# Designing a nanobody against antitoxin VapB45

Target, the bacterial antitoxin VapB45: MLGFDRITFDPRIMGGQACIRGMRIPVSLIVNLVAHGKTVEQILEEYPDLEPEDIRQALEYAARVRTLPVQ

Starting nanobody, numbered sequentially rather than by an antibody scheme: QVQLVESGGGLVQAGGSLRLSCAASGRTSSIKIMGWFRQAPGKERDIVAAINSSGTFKYYADSVKGRFTISRDNAKNTVYLQMNSLKPEDTAVYYCNAIYGPSGSSYFFESWGQGTQVTVSS

Here is the predicted structure of the unmutated complex.
């Protein structure tokens, strides 16, 4: 799906989970940080390699793309 | 699973206001994030706003900041989108979305409502 240029899938990184720009930061981490009440500013402070657009794309990806349990 | 029902759409003059509602049912305790997306004819469905279950996280697309407010009523399992200073460019079908799944999990599911039409006339 075009439009997610910051979401990467590399089998050598987190078993091929959706991650941010080839880093070991999966989309699910961002989703769980948000669910636990972190703000965008707090996430960027904790993960300074992230950019605001990464968080936006992670949220859009999570809302549109069904994921399945990893064995 | 989680089911979502939107309401509150309609026809409004530019500069007017509407309030959208999204009622969630089913496994609502597993909801991580709820949000609003919109899709104009010939365009992709885009995020408008998002809110976490506690209401401590809110996100707005740049095009709606200062005009739209997302909120929730946990007693009713309902999320609202207050849309003020509406413009013809806001004309779209508005969809409610929920991201849900086990706490702390590496996976999640999504649910969409059927959509509610918002039309802003000039």
């Amino acid at each position: 799906m075009l439009g997610f240029d910051r979401i990467t899938f590399d089998p050598r990184i987190m078993g091929g989970q959706a991650c941010i720009r080839g880093m070991r930061i999966p989309v699910s981490l961002i989703v769980n940080l948000v669910a636990h009440g972190k703000t965008v500013e707090q996430i960027l402070e904790e993960y300074p390699d992230l950019e605001p657009e990464d968080i936006r794309q992670a949220l859009e990806y999570a809302a549109r793309v069904r994921t399945l349990p990893v064995q | 699973q989680v089911q979502l029902v939107e309401s509150g759409g309609g026809l409004v003059q530019a500069g007017g206001s509407l309030r959208l509602s999204c009622a969630a049912s089913g496994r609502t305790s597993s909801i991580k994030i709820m949000g609003w997306f919109r899709q104009a004819p010939g365009k992709e469905r885009d995020i408008v706003a998002a809110i976490n279950s506690s209401g401590t996280f809110k996100y707005y697309a740049d095009s709606v900041k200062g005009r739209f407010t997302i909120s929730r009523d946990n007693a009713k399992n309902t999320v609202y989108l207050q849309m003020n200073s509406l413009k013809p460019e806001d004309t779209a079908v508005y969809y409610c979305n929920a991201i849900y799944g086990p706490s702390g999990s590496s996976y999640f599911f999504e649910s969409w409502g059927q959509g509610t039409q918002v039309t802003v006339s000039s």

Nothing here was measured in the laboratory: all structures and changes in binding are computed predictions.

## 1. Candidate F109L

Problem: What happens when F109L replaces an aromatic ring in the binder's CDR3 with leucine?

Solution: Predicted affinity is about the same, and the substitution is not kept. Phe109 lies against the target's Arg66, and leucine does likewise. This contact appears to need no aromatic ring.

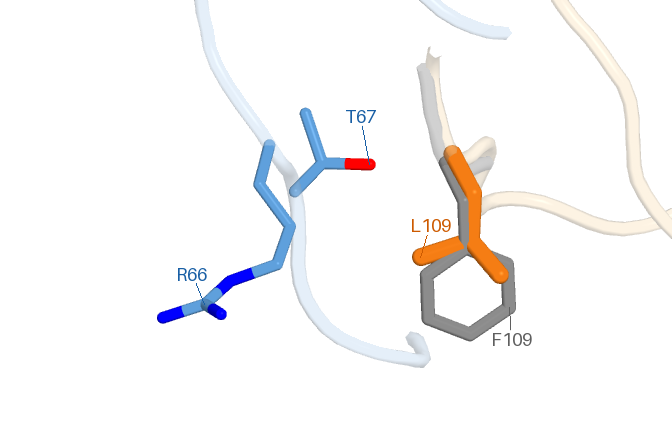
F109L beside target Arg66 and Thr67, with the old side chain gray, the new one orange and target residues blue. These views use one predicted model apiece and draw its polar contacts as dashes; the discussion ignores those that don't recur across predictions.

## 2. Candidate G101L

Problem: G101L gives a CDR3 glycine a hydrophobic side chain. How does the design respond?

Solution: Computed binding goes up, and this candidate becomes the parent sequence, on which further substitutions are made. Gly101 had no lasting contact with the target, whereas leucine reaches Val70 near its C-terminus. The binder's Ser106 and Phe108 gain backbone-to-backbone hydrogen bonds with target Val70 and Leu68, respectively, and Phe108 also settles against Leu68.

In exchange, binder Lys32 and Ser105 lose their hydrogen bonds to target Asn32, and Phe108 leaves target Ser28. The new nonpolar contact and backbone pairing plausibly outweigh these losses.

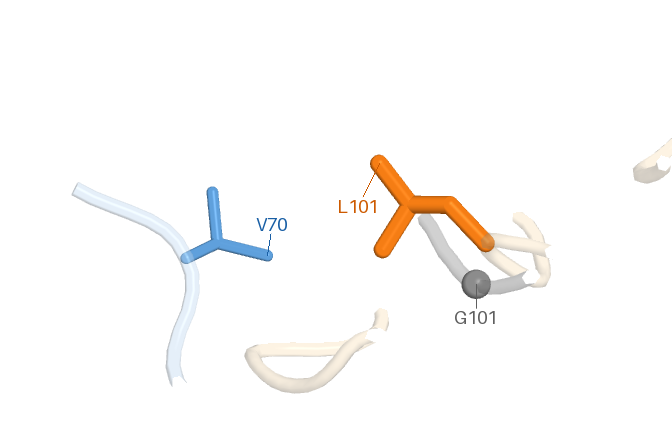
G101L with the target's Val70.

## 3. Candidate E110F

Problem: How does E110F, trading a CDR3 charge for an aromatic ring, affect the complex?

Solution: The candidate is predicted to bind far worse and is discarded. Glu110 touches target Ala63, Val65 and Arg66, forming a salt bridge with the arginine. Phenylalanine stays against Val65 and Arg66 but loses both the bridge and Ala63.

Binder Asn97 also loses its hydrogen bond to the Ala63 backbone, and Ile99 parts from target Ala62 and Ala63. The ring may be pushing this stretch of helix away from the nanobody.

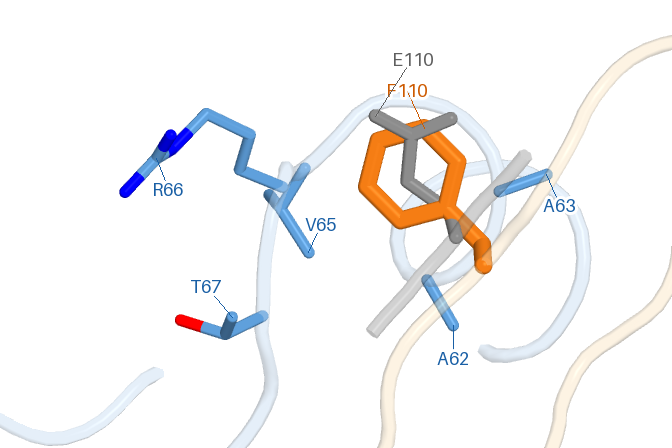
E110F among target Ala62, Ala63, Val65, Arg66 and Thr67.

## 4. Candidate S106N

Problem: Does S106N, which puts a larger polar residue in CDR3, make a difference?

Solution: Computed binding holds steady, so the parent sequence stays. Serine and asparagine make the same backbone-to-backbone hydrogen bond with target Val70, which may be why the side chain matters little. Binder Phe108 picks up a contact with target Asn32, without evident benefit.

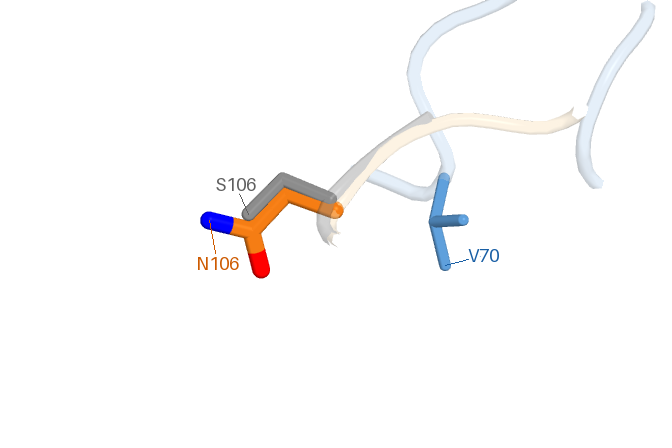
S106N next to target Val70.

## 5. Candidate I33F

Problem: In CDR1, I33F exchanges a branched side chain for a ring. What follows?

Solution: Predicted affinity is much lower, and the substitution is rejected. Ile33 rests against Val34 on a target helix. With phenylalanine, the nanobody cannot be placed reliably on the target, so there are no new contacts to interpret. Hydrophobicity alone seems insufficient here.

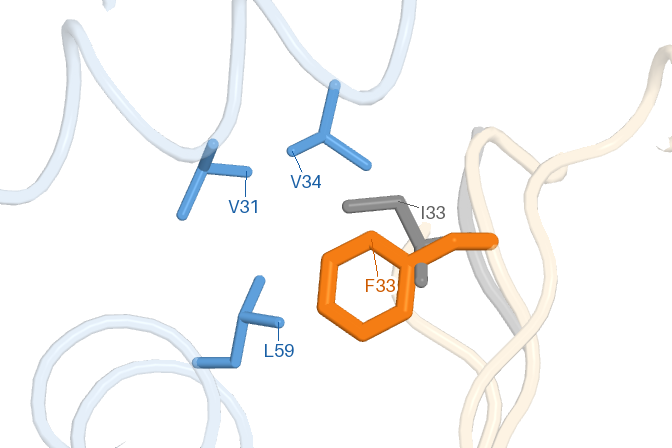
I33F with target Val31, Val34 and Leu59.

## 6. Candidate I33T

Problem: What does threonine do at the same position, in I33T?

Solution: This is a far poorer predicted binder, and Ile33 stays. Threonine shares isoleucine's branching near the backbone but is shorter and carries a hydroxyl. No dependable complex emerges, perhaps because it covers the target's nonpolar Val34 less well.

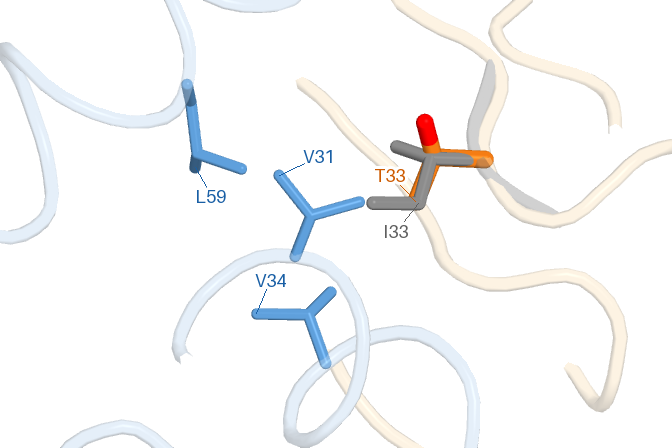
I33T overlaid on the parent's pose, near target Val31, Val34 and Leu59.

## 7. Candidate I33Y

Problem: I33Y supplies both a ring and a hydroxyl. How does it compare with isoleucine?

Solution: Computed binding goes down, though less steeply than with phenylalanine or threonine, and the candidate is dropped. Tyrosine keeps target Val34 and reaches Val31 and Leu59. Binder Glu44 gains a salt bridge to target Arg64, and Phe108 meets target Asn32.

However, binder Asn97, Ile99 and Glu110 all lose their hold on target Ala63. A side chain of a different shape may gain neighbors while unsettling the fit elsewhere.

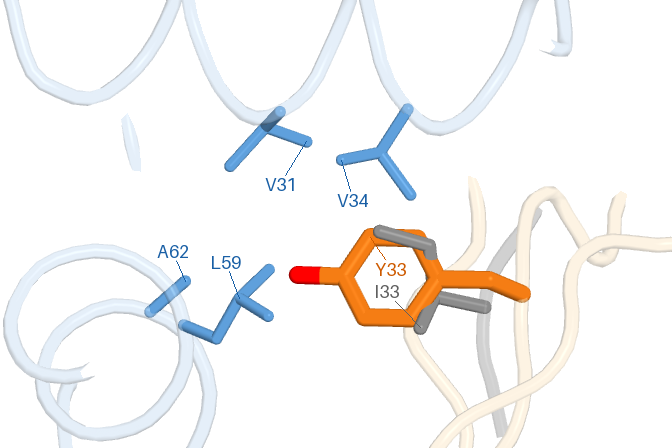
I33Y among target Val31, Val34, Leu59 and Ala62.

## 8. Candidate F108S

Problem: What is the effect of F108S, which puts a small polar residue in place of a CDR3 ring?

Solution: The candidate is predicted to bind worse, so Phe108 is retained. Phenylalanine nestles against target Val31, Leu68 and Val70, and its backbone pairs with Leu68. Serine only grazes Arg66, Thr67 and Val70, and the pairing disappears.

Binder Phe109 also leaves target Thr67, and Trp112 loses a hydrogen bond to the target's Ala63 backbone. The ring probably anchors the loop along the target's strand.

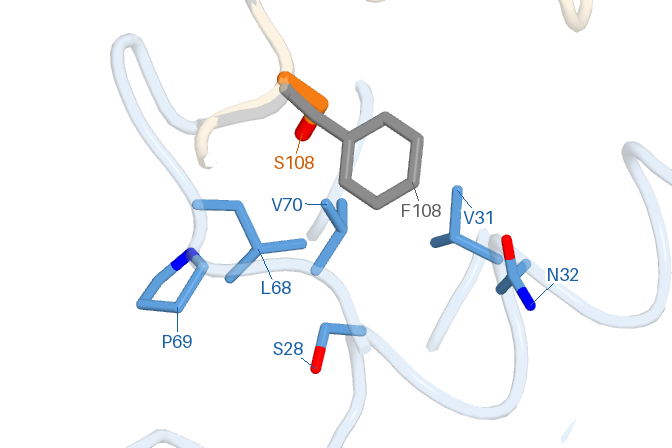
F108S with target Val31, Leu68, Pro69 and Val70.

## 9. Candidate I99V

Problem: I99V trims one carbon from a CDR3 side chain. Does that register?

Solution: Predicted affinity hardly moves, and the parent sequence is unchanged. Isoleucine touches target Ala62 and Ala63, while valine keeps only Ala62. Binder Thr56 loses a hydrogen bond to the target's Gly37 backbone, and Phe108 gains target Asn32. A slightly smaller nonpolar residue seems adequate.

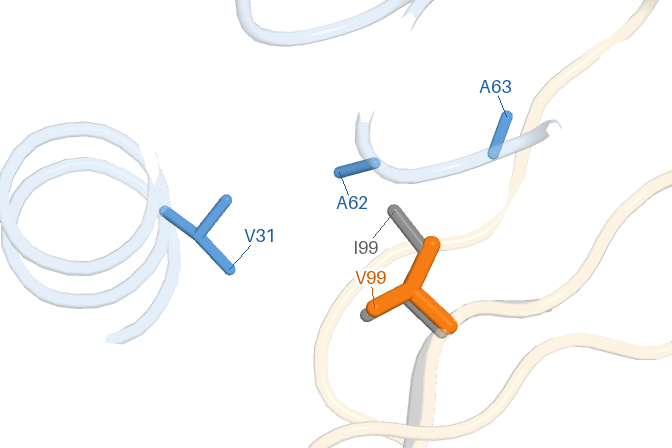
I99V near target Val31, Ala62 and Ala63.

## 10. Candidate K32P

Problem: How does the nanobody fare with K32P, a proline in CDR1?

Solution: It is a poorer predicted binder, and Lys32 remains. Both residues touch target Ala35, so the differences lie farther away. Binder Phe57 gains target Ile55, but Asn97 loses its hydrogen bond to target Ala63 and Leu101 leaves target Val70. Proline's constrained backbone may reshape CDR1 and shift the binding pose.

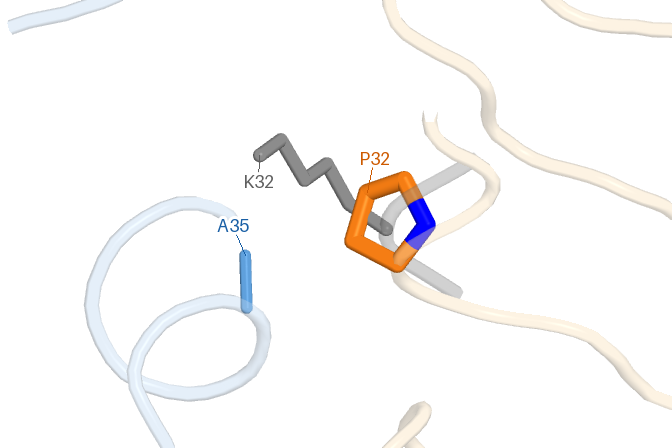
K32P beside target Ala35.

## 11. Candidate F57I

Problem: F57I turns an aromatic CDR2 residue into an aliphatic one. What is the result?

Solution: Computed binding goes down sharply, and the candidate is set aside. Phe57 sits among target Val34, Thr39, Val40 and Leu59, a largely nonpolar patch. Isoleucine yields no trustworthy pose, possibly because it cannot cover the surface that a broad, flat ring does.

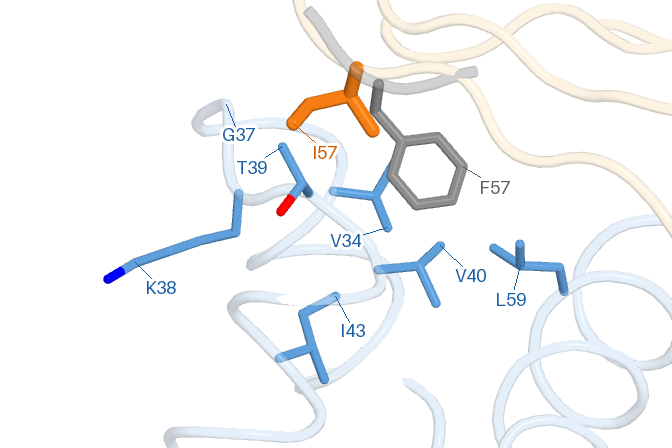
F57I with target Val34, Thr39, Val40 and Leu59.

## 12. Candidate I33M

Problem: What comes of I33M, which offers CDR1 a flexible, unbranched side chain?

Solution: The design is predicted to bind much worse, and isoleucine is kept. Methionine is nonpolar and similar in volume, yet the complex is too uncertain to show whether it reaches target Val34. Together with the phenylalanine, threonine and tyrosine candidates, this suggests a need for isoleucine's particular shape and nonpolar character.

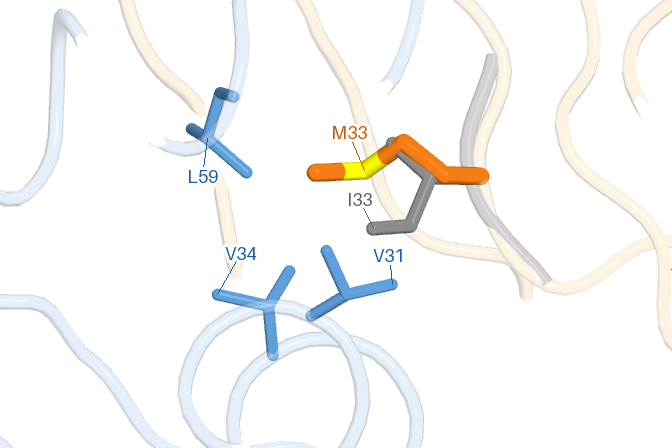
I33M near target Val31, Val34 and Leu59.

## 13. Candidate N52T

Problem: N52T swaps one small polar residue for another in CDR2. How does it do?

Solution: Predicted affinity is far lower, so the substitution is not adopted. Asn52 touches target Val34 and hydrogen-bonds to its backbone. With threonine, no convincing arrangement is found. Its hydroxyl can form hydrogen bonds, but may not reach as far as asparagine's amide.

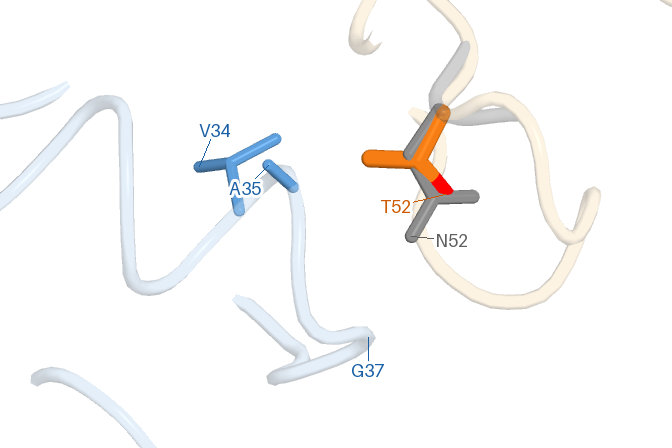
N52T overlaid on the parent's pose, by target Val34, Ala35 and Gly37.

## 14. Candidate F57R

Problem: What happens when F57R brings a long, positively charged side chain into CDR2?

Solution: The result is a much poorer predicted binder, and Phe57 stays. As with isoleucine, the nanobody's placement becomes unreliable. The patch around target Val34, Val40 and Leu59 would probably be a costly place to bury a charge, and both candidates point to a preference for the ring.

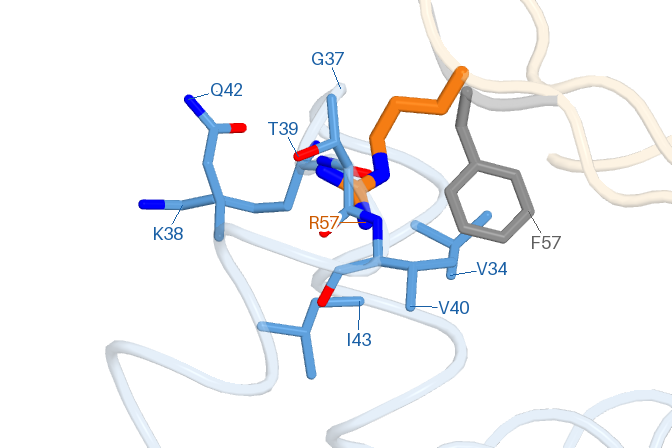
F57R overlaid on the parent's pose, with target Val34, Lys38, Thr39 and Val40.

## 15. Candidate E110A

Problem: E110A reduces a CDR3 glutamate's side chain to a methyl group. What does that do?

Solution: Computed binding goes up substantially, and this becomes the parent sequence. Alanine keeps target Ala63 but gives up Val65 and Arg66, salt bridge included. Binder Trp112 gains target Arg64 and Phe108 gains target Asn32, while Asn52 stops nestling against target Val34 and Thr56 loses its hydrogen bond to target Gly37.

These contacts alone do not explain so large a gain. Phenylalanine and alanine both remove the charge, with opposite outcomes, so size is the likelier factor: a small residue may let the target's helix sit more comfortably.

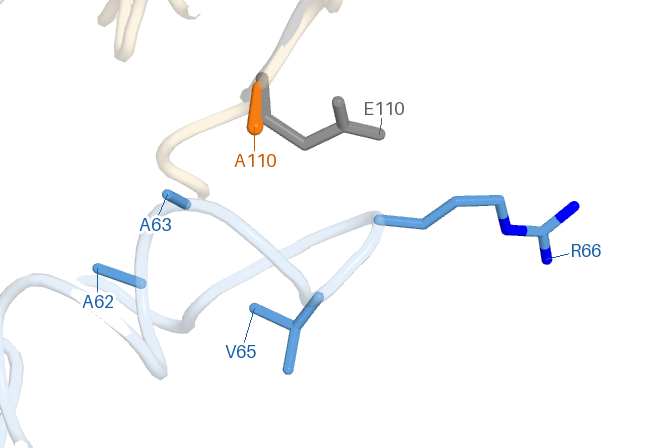
E110A among target Ala62, Ala63, Val65 and Arg66.

## 16. Candidate S103P

Problem: How does S103P, placing proline within CDR3, affect the design?

Solution: The candidate is predicted to bind about as well as the parent sequence and is not carried forward. Neither serine nor proline makes persistent contact with the target. The loop apparently accommodates a stiffer residue here without benefiting.

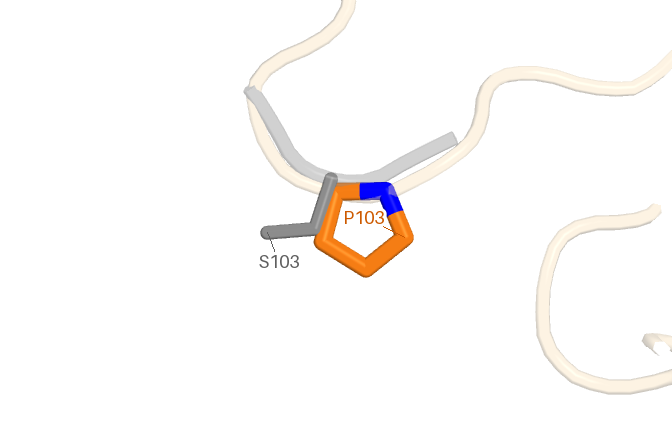
S103P, with no target residue close enough to be drawn.

## 17. Candidate N52L

Problem: N52L replaces a CDR2 amide with a hydrocarbon of similar size. What changes?

Solution: Predicted affinity is much lower, and Asn52 is retained. In the current parent sequence, asparagine hydrogen-bonds to the backbone of target Val34 and Ala35 and touches Ala35. Leucine's side chain cannot make such bonds, and no reliable complex is obtained. Taken with threonine, this suggests that both reach and polarity matter.

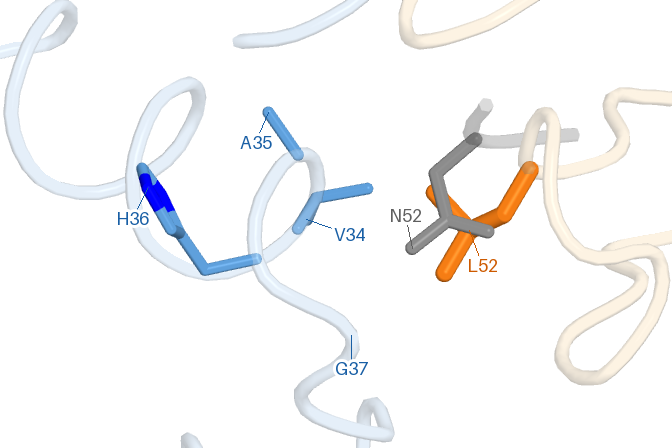
N52L near target Val34, Ala35, His36 and Gly37.

## 18. Candidate M34V

Problem: What is the effect of M34V, a shorter nonpolar residue in the binder's CDR1?

Solution: Computed binding is essentially unchanged, and the parent sequence stands. Neither side chain consistently meets the target. Binder Asn52 regains contact with target Val34 while Trp112 leaves target Arg64, shifts that seem minor or offsetting.

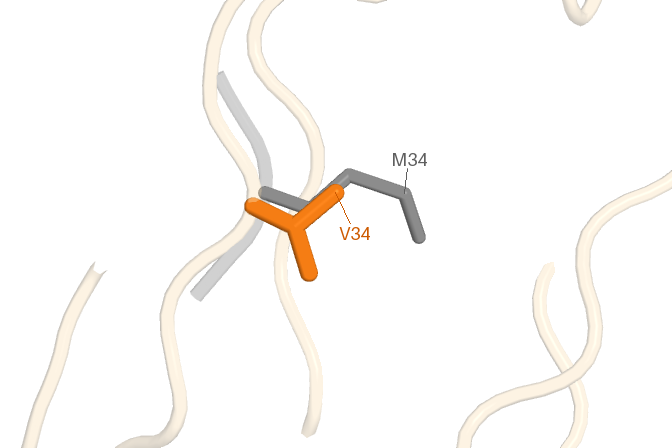
M34V, with no target residue near enough to appear.

## The resulting design

The best design combines G101L and E110A, and is predicted to bind far better than the starting nanobody, with a confidently modelled interface.

Its sequence: QVQLVESGGGLVQAGGSLRLSCAASGRTSSIKIMGWFRQAPGKERDIVAAINSSGTFKYYADSVKGRFTISRDNAKNTVYLQMNSLKPEDTAVYYCNAIYLPSGSSYFFASWGQGTQVTVSS

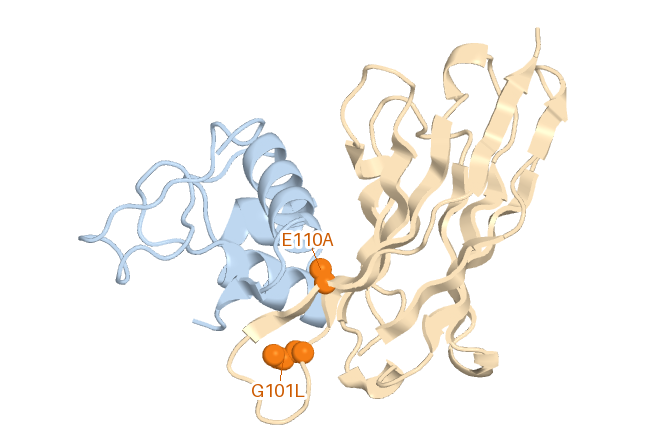
The whole final complex, with the target pale blue, the binder pale orange and the side chains that differ from the start as orange spheres.

## What VapB45 wants from a binder

Around the target's Val34, the predictions favor a precise fit: isoleucine at binder position 33, asparagine at 52 to hydrogen-bond with the target's backbone, and phenylalanine at 57 against Val34, Thr39, Val40 and Leu59. Every replacement tried at these positions lowers predicted affinity, even chemically similar ones.

At the target's C-terminal end, they favor leucine at binder position 101 against Val70 and a large nonpolar ring at 108, supported by backbone pairing with Leu68 and Val70.

Near the target's Ala63, they favor a small residue at binder position 110, even at the cost of a salt bridge. Binder Asn97 hydrogen-bonds to the Ala63 backbone, and several poorer predicted binders lose that bond. Framework residues Phe37, Arg45, Ile47 and Trp112 also meet this helix, though none was varied.

Binder positions 34, 99, 103, 106 and 109 each tolerate the substitution tried. The predictions argue against bulk at 110, proline at 32, serine at 108 and any assumption that more contacts make a better design.